Student: The target is a class I SAM-dependent methyltransferase from Bacteroidota: MATREQLLSLLPKNGVVAELGVDHGDFSQKILEICQPFKLHLVDVWKSERYPEKLFHEVGKKFQSEIKNGIVEINRGLSTVVVNQFPDKYFDWIYIDTAHTYSVTKAELETYLPKMKQGGIIAGHDFIVGEIDVPWKYGVIEAVYEFCTSHDWEIIYLTMERGISPSFAIRELVSS

The starting nanobody, numbered sequentially, is: EVQLVESGGGLVQAGGSLRLSCVASGITIRNLELAWYRQPPGNERDWVATILNGRTRYADSVKGRFTVSRDNAKNTLYLQMNSLEPEDTATYYCWDHKHNIWGQGTLVTVSS

Computed backbone of the complex, before any changes:
Amino acid sequence: MATREQLLSLLPKNGVVAELGVDHGDFSQKILEICQPFKLHLVDVWKSERYPEKLFHEVGKKFQSEIKNGIVEINRGLSTVVVNQFPDKYFDWIYIDTAHTYSVTKAELETYLPKMKQGGIIAGHDFIVGEIDVPWKYGVIEAVYEFCTSHDWEIIYLTMERGISPSFAIRELVSS
Amino acid sequence: EVQLVESGGGLVQAGGSLRLSCVASGITIRNLELAWYRQPPGNERDWVATILNGRTRYADSVKGRFTVSRDNAKNTLYLQMNSLEPEDTATYYCWDHKHNIWGQGTLVTVSS
């Protein structure tokens, strides 16, 4: 049984990496512990109806030493806008955990594609049709499948974790 | 006002060495994240090396042959390139992450 922490253990260490969709930074802390990145970009809007700045400040405080040391950089904004801050061929891998819709996932995959180093990995969460108890559908599966078939990428990892939506990892096919 | 200017490129035979310089003006490079990229003829720009807070990282294709360093007193980033191969032929650019600024590039040609 593969968990998303086990997925992290399979990702390259000492890389330049990003988490798109950070929320409280709990998964971000696992990334730091398991992957030991050279640099981690935390990308999120950090917005709520009542206390829009509280979560942002908590995350900043949580990683205060890593930010001071240059290991962590906070990039506040929409993932598809923040992407313009990065050069092409920059990321060793990214992890997408933002919105679970087709349109957002597709936009993230397409806009971050040129930002990936050759052999880089795109991972993400919510690789599932939808939640059983709610009436709306996810679009992550459709976006990932379309991306892979359109750009000659392959799914290399899928997780099966009790009580948590699956995660995926994809990589460009090596042509022969 | 903020500029990065690369120099030190040229023609060199395989197995030779070159040292590239990137002189910064209008900013102080101390503690900045700085990188070298290269663009081979007819190809996309690709990452070579990064220096951040005394830590360095290299592309697999150059590891063990190239060394990135900085001299804060001269406000200059260096790339020492040893054991050069024809595949190292490219225009080399320095990059400053904080200001998102690139130099104009310096051409390195490695003949066989």
């Amino acid at each position: 049984m593969a968990t998303r922490e086990q997925l992290l253990s399979l990702l390259p260490k000492n890389g330049v990496v990003a988490e798109l969709g950070v929320d409280h930074g709990d998964f971000s802390q696992k990334i730091l512990e398991i992957c030991q990145p050279f640099k981690l970009h935390l990308v999120d809007v950090w917005k709520s109806e009542r206390y829009p700045e509280k979560l942002f400040h908590e995350v900043g405080k949580k990683f205060q030493s890593e930010i001071k040391n240059g290991i962590v950089e906070i990039n506040r904004g929409l993932s598809t806008v923040v992407v313009n801050q990065f050069p092409d061929k920059y990321f060793d891998w990214i992890y997408i955990d933002t919105a679970h819709t087709y349109s957002v996932t597709k936009a993230e995959l397409e806009t971050y594609l040129p930002k990936m180093k050759q052999g880089g990995i795109i991972a993400g969460h919510d690789f599932i049709v939808g939640e059983i108890d709610v009436p709306w559908k996810y679009g992550v599966i459709e976006a990932v499948y379309e991306f892979c078939t359109s750009h000659d990428w392959e799914i290399i990892y899928l997780t099966m974790e009790r009580g948590i939506s699956p995660s995926f990892a994809i990589r460009e096919l090596v042509s022969s | 006002e903020v500029q990065l200017v690369e120099s030190g490129g040229g023609l060199v035979q395989a197995g030779g060495s070159l040292r590239l310089s990137c002189v910064a003006s209008g900013i102080t490079i101390r503690n900045l994240e700085l990188a070298w990229y290269r663009q081979p003829p007819g190809n996309e720009r690709d990452w070579v090396a990064t220096i951040l807070n005394g830590r360095t990282r290299y592309a697999d294709s150059v590891k063990g042959r190239f060394t990135v360093s900085r001299d804060n007193a001269k406000n200059t980033l260096y790339l020492q390139m040893n054991s050069l191969e024809p595949e190292d032929t490219a225009t080399y650019y320095c990059w400053d992450h904080k200001h998102n600024i690139w130099g104009q590039g310096t051409l390195v040609t490695v003949s066989s």

Tutor: Every structure and every shift in binding here is computed rather than measured.

Student: The first step is L52P, in the binder's CDR2 loop, where leucine rests against the target's F38. Is it predicted to help or hurt?

Tutor: It hurts badly, leaving no reliable bound pose. Proline restricts the backbone and may distort the loop facing F38.

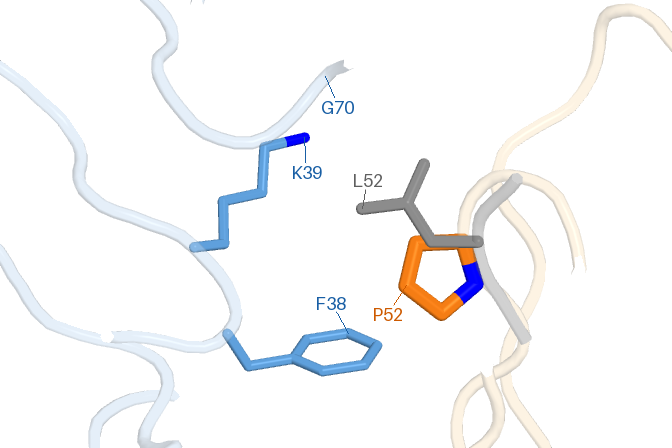
L52P overlaid on the earlier pose near F38, K39 and G70, with the old side chain gray, the new one orange and target residues blue. Dashes in these pictures mark polar contacts in a single prediction; the discussion ignores those that don't recur across predictions.

Student: The binder's R57, also in CDR2, touches the target's N14 and F38, hydrogen-bonds to N14's backbone and forms a salt bridge with D92, close to the positive K117. Would R57Y be a stronger or weaker candidate?

Tutor: Much weaker, the prediction suggests, with no convincing complex. Tyrosine cannot supply the positive charge that D92 probably needs.

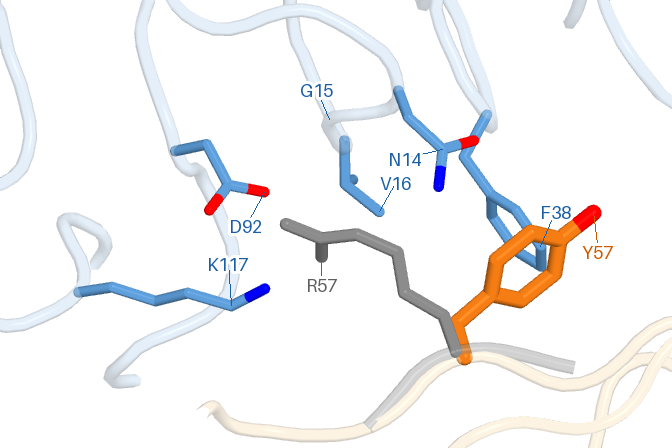
R57Y overlaid on the earlier pose near N14, F38, D92 and K117.

Student: Does L52W, replacing the leucine against F38, give better predicted affinity than the running best?

Tutor: No, far poorer, and its placement is uncertain. Tryptophan is hydrophobic too, but may be too bulky here.

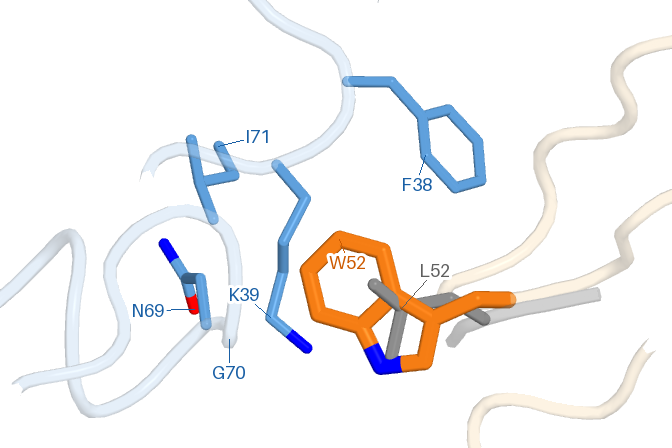
L52W beside the target's F38, K39 and I71.

Student: In CDR2, R55 lies against the target's F38 and hydrogen-bonds to its backbone. Might R55W be expected to bind more poorly?

Tutor: Yes, much poorer binding is expected, with no settled pose. A rigid ring probably cannot reproduce arginine's combination of packing and a far-reaching hydrogen bond.

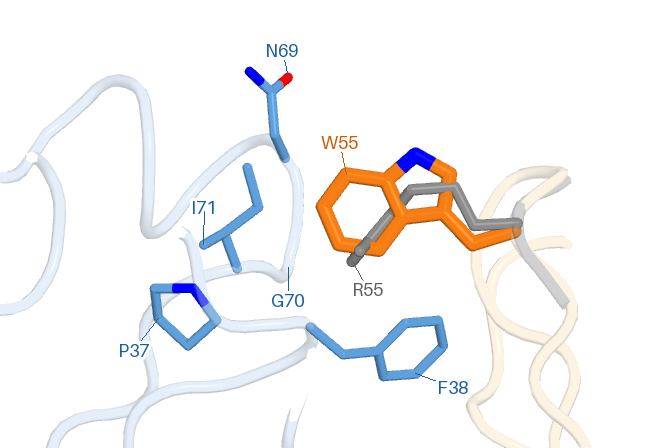
R55W overlaid on the earlier pose near P37, F38 and N69.

Student: R55D/T56A replaces that arginine and its neighbour, which only grazes F38. Does this variant retain less affinity than the running best?

Tutor: Yes, far less is predicted, and it docks unreliably. Aspartate is short and cannot donate the hydrogen bond, though T56A could share the blame.

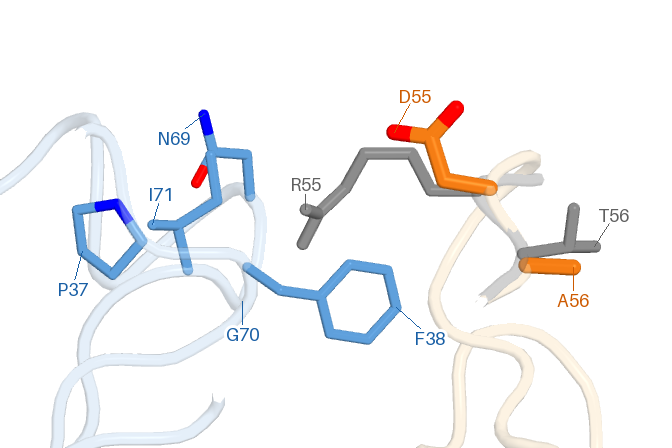
R55D/T56A near the target's P37, F38 and N69.

Student: R55K keeps a positive charge at the F38 contact. Does it help or hurt?

Tutor: It hurts greatly in the prediction, and the pose is again uncertain. Charge alone seems insufficient. Arginine's flat guanidinium group, with its several hydrogen-bond donors, may be what suits F38.

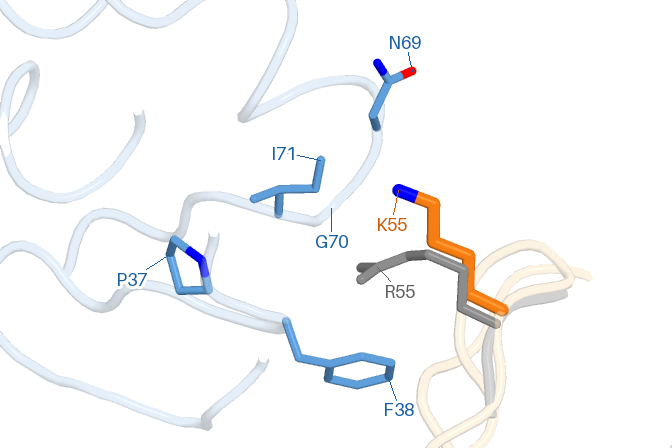
R55K near the target's P37, F38 and G70.

Student: Would R55L, putting a hydrophobic side chain at that F38 contact, be a stronger or weaker candidate?

Tutor: Far weaker, as modelled, with no dependable binding arrangement. Leucine could cover an aromatic ring, but its side chain offers the target's backbone no hydrogen bond.

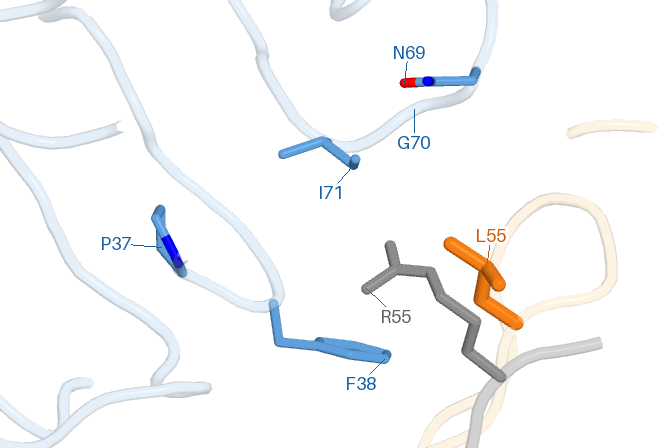
L55 of the R55L variant near the target's P37, F38 and I71.

Student: Does L52K, swapping the leucine on F38 for lysine, give better affinity than the running best?

Tutor: No, predicted affinity is far poorer, and no clear pose emerges. A charge may be unwelcome at this hydrophobic contact, especially near the target's K39.

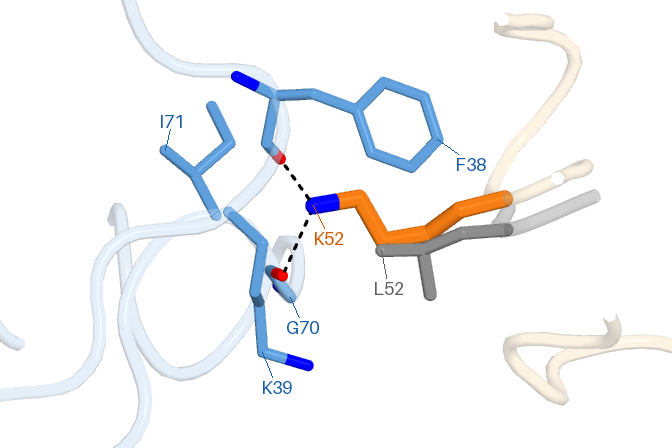
L52K beside the target's F38, K39 and G70.

Student: E33, in CDR1, packs against the target's K39 and forms a salt bridge with it, though the negative E73 is close. Might E33P be expected to bind more poorly?

Tutor: Yes, much more poorly, and the modelled complex is unreliable. Proline removes the charge that pairs with K39 and may also strain the backbone.

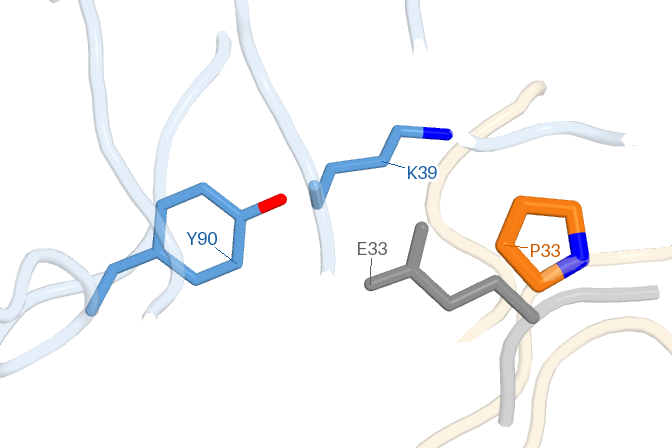
E33P near the target's K39 and Y90.

Student: R57K replaces the arginine touching N14, F38 and D92. Does it retain less affinity than the running best?

Tutor: No, it is predicted to hold more, and becomes the running best. K57 keeps the D92 salt bridge and lies against G15 and F38, still near K117. The preserved charge probably explains why lysine succeeds where tyrosine fails, but the contacts don't show why it beats arginine.

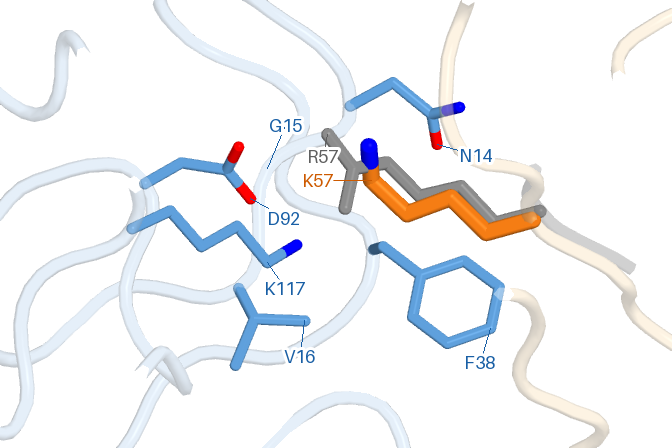
R57K among the target's N14, G15, F38, D92 and K117.

Student: Building on R57K, the next step is N53R/G54D in CDR2. N53 hydrogen-bonds to the backbone of the target's N69, while G54 has no lasting contact. Does the pair help or hurt?

Tutor: Neither, by prediction, so it is not kept. R53 hydrogen-bonds to the backbones of K68 and N69 and rests on N69, while D54 stays clear of the target. The added contacts may be too exposed to matter, or the changes may offset each other.

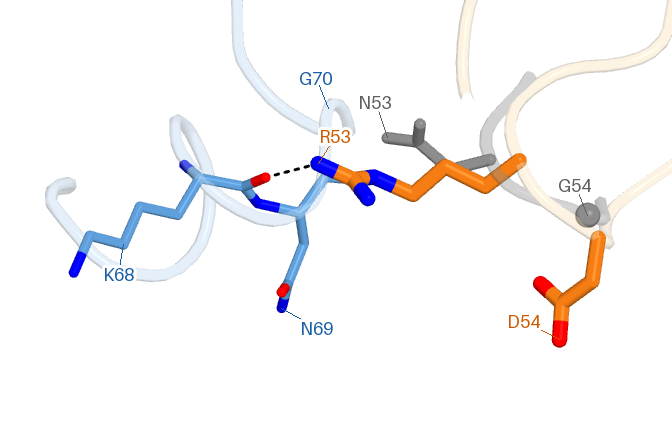
N53R/G54D near the target's K68, N69 and G70.

Student: The binder's T50 and L52, both in CDR2, sit against F38. Would T50P/L52Q be a stronger or weaker candidate?

Tutor: Far weaker, the model suggests, with no trustworthy pose. Proline may disturb the backbone, and glutamine makes a hydrophobic contact polar. Either could be responsible.

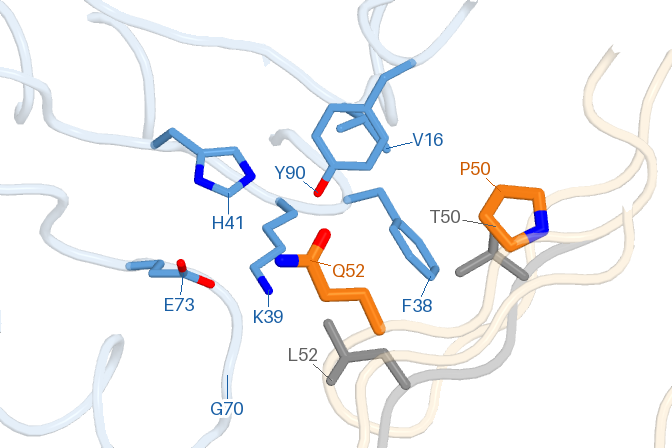
T50P/L52Q overlaid on the earlier pose near F38, K39 and H41.

Student: G54D/N100K changes the noncontacting glycine and a CDR3 asparagine that just brushes the target's N84 and Q85. Does it give better affinity than the running best?

Tutor: Yes, far better predicted affinity, and both changes are carried forward alongside R57K. K100 lies against Q85 and hydrogen-bonds to its backbone, while D54 still has no steady partner. The binder's E33 gains contact with Y90, while its W95 loses Y90 and its H97 stops packing against E73. Lysine's longer reach is a plausible explanation, but neither change is tested alone.

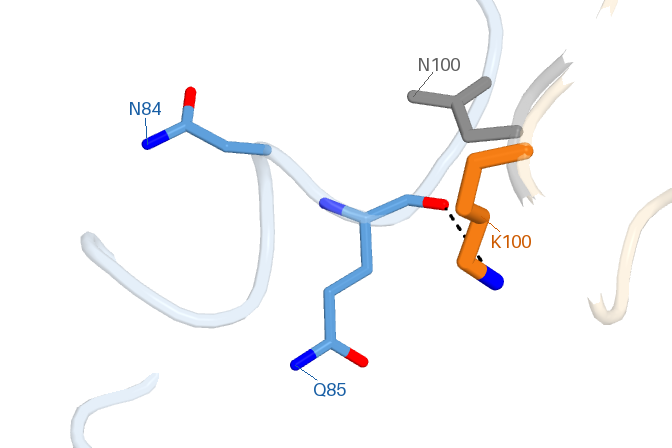
N100K beside the target's N84 and Q85.

Student: In this running best, L52 touches F38 and K39, and R55 still packs against F38 and bonds to its backbone. Might L52M/R55L be expected to bind more poorly?

Tutor: Yes, much poorer binding is expected. M52 touches F38, G70 and I71 but not K39. L55 still meets F38, without the hydrogen bond, and the binder's E33 loses Y90. The missing bond is a likely cause, given the earlier R55L result, though methionine may contribute.

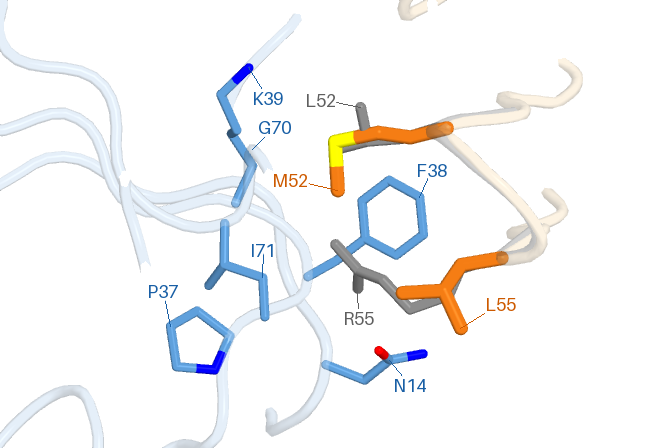
L52M/R55L near the target's F38, K39, G70 and I71.

Student: In CDR3, W95 rests on the target's P87, and K100 holds Q85. Does W95I/K100D retain less affinity than the running best?

Tutor: Yes, far less is predicted. Neither new residue keeps a steady contact, and the binder's framework residues Y37 and W102 also lose P87. Its H97 picks up P87 and Y90 but gives up a hydrogen bond to E73. Shorter side chains probably undo the aromatic packing around P87 and the reach to Q85, but their effects can't be separated.

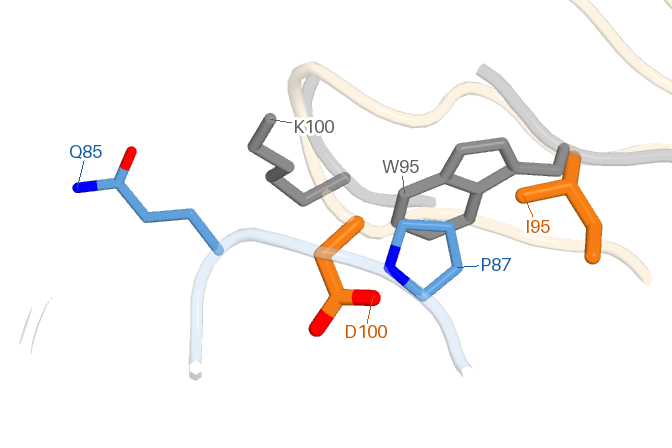
W95I/K100D near the target's Q85 and P87.

Student: L52I/K100R replaces the leucine on F38 and K39 and the lysine on Q85. Does it help or hurt?

Tutor: Neither; predicted binding is about the same, so the running best stands. I52 keeps F38 and K39 and adds G70, whose backbone gains a hydrogen bond from the binder's R55. R100 touches Q85 without lysine's hydrogen bond. These similar side chains may simply be tolerated, or gains and losses may cancel.

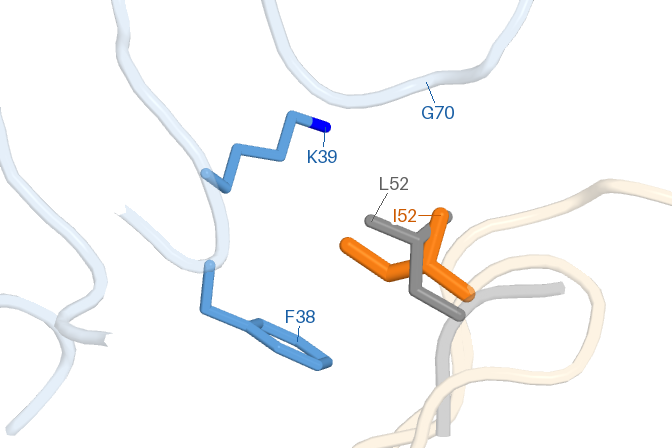
L52I beside the target's F38, K39 and G70.

Student: Which design is best overall?

Tutor: G54D/R57K/N100K, which has a confidently modelled interface and is predicted to bind far better than the start: EVQLVESGGGLVQAGGSLRLSCVASGITIRNLELAWYRQPPGNERDWVATILNDRTKYADSVKGRFTVSRDNAKNTLYLQMNSLEPEDTATYYCWDHKHKIWGQGTLVTVSS

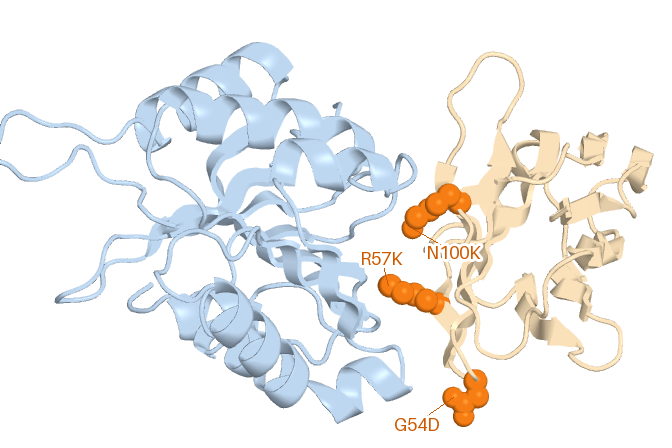
The final complex, with the target pale blue, the binder pale orange and the G54D/R57K/N100K side chains as orange spheres.

Student: What does this target want from a binder?

Tutor: The predictions favor a CDR2 that surrounds the target's F38 with T50, a medium-sized hydrophobic residue at 52 (leucine or perhaps isoleucine), and arginine at 55 to bond with F38's backbone. Position 57 needs a positive charge for the target's D92, preferably lysine, which in the final model also hydrogen-bonds to N14's backbone.

They also favor keeping the binder's E33 opposite K39 and Y90, and its aromatic Y37, W95 and W102 around the target's P87. At 100, a long, positive side chain reaching Q85 looks suitable, although that evidence comes only from paired changes.

Avoid proline at 33 or 52, tryptophan or lysine at 52, tyrosine at 57, replacing R55, and shortening 95 and 100 together. Extra contacts, such as those from 53 to the target's K68 and N69, do not guarantee better predicted binding.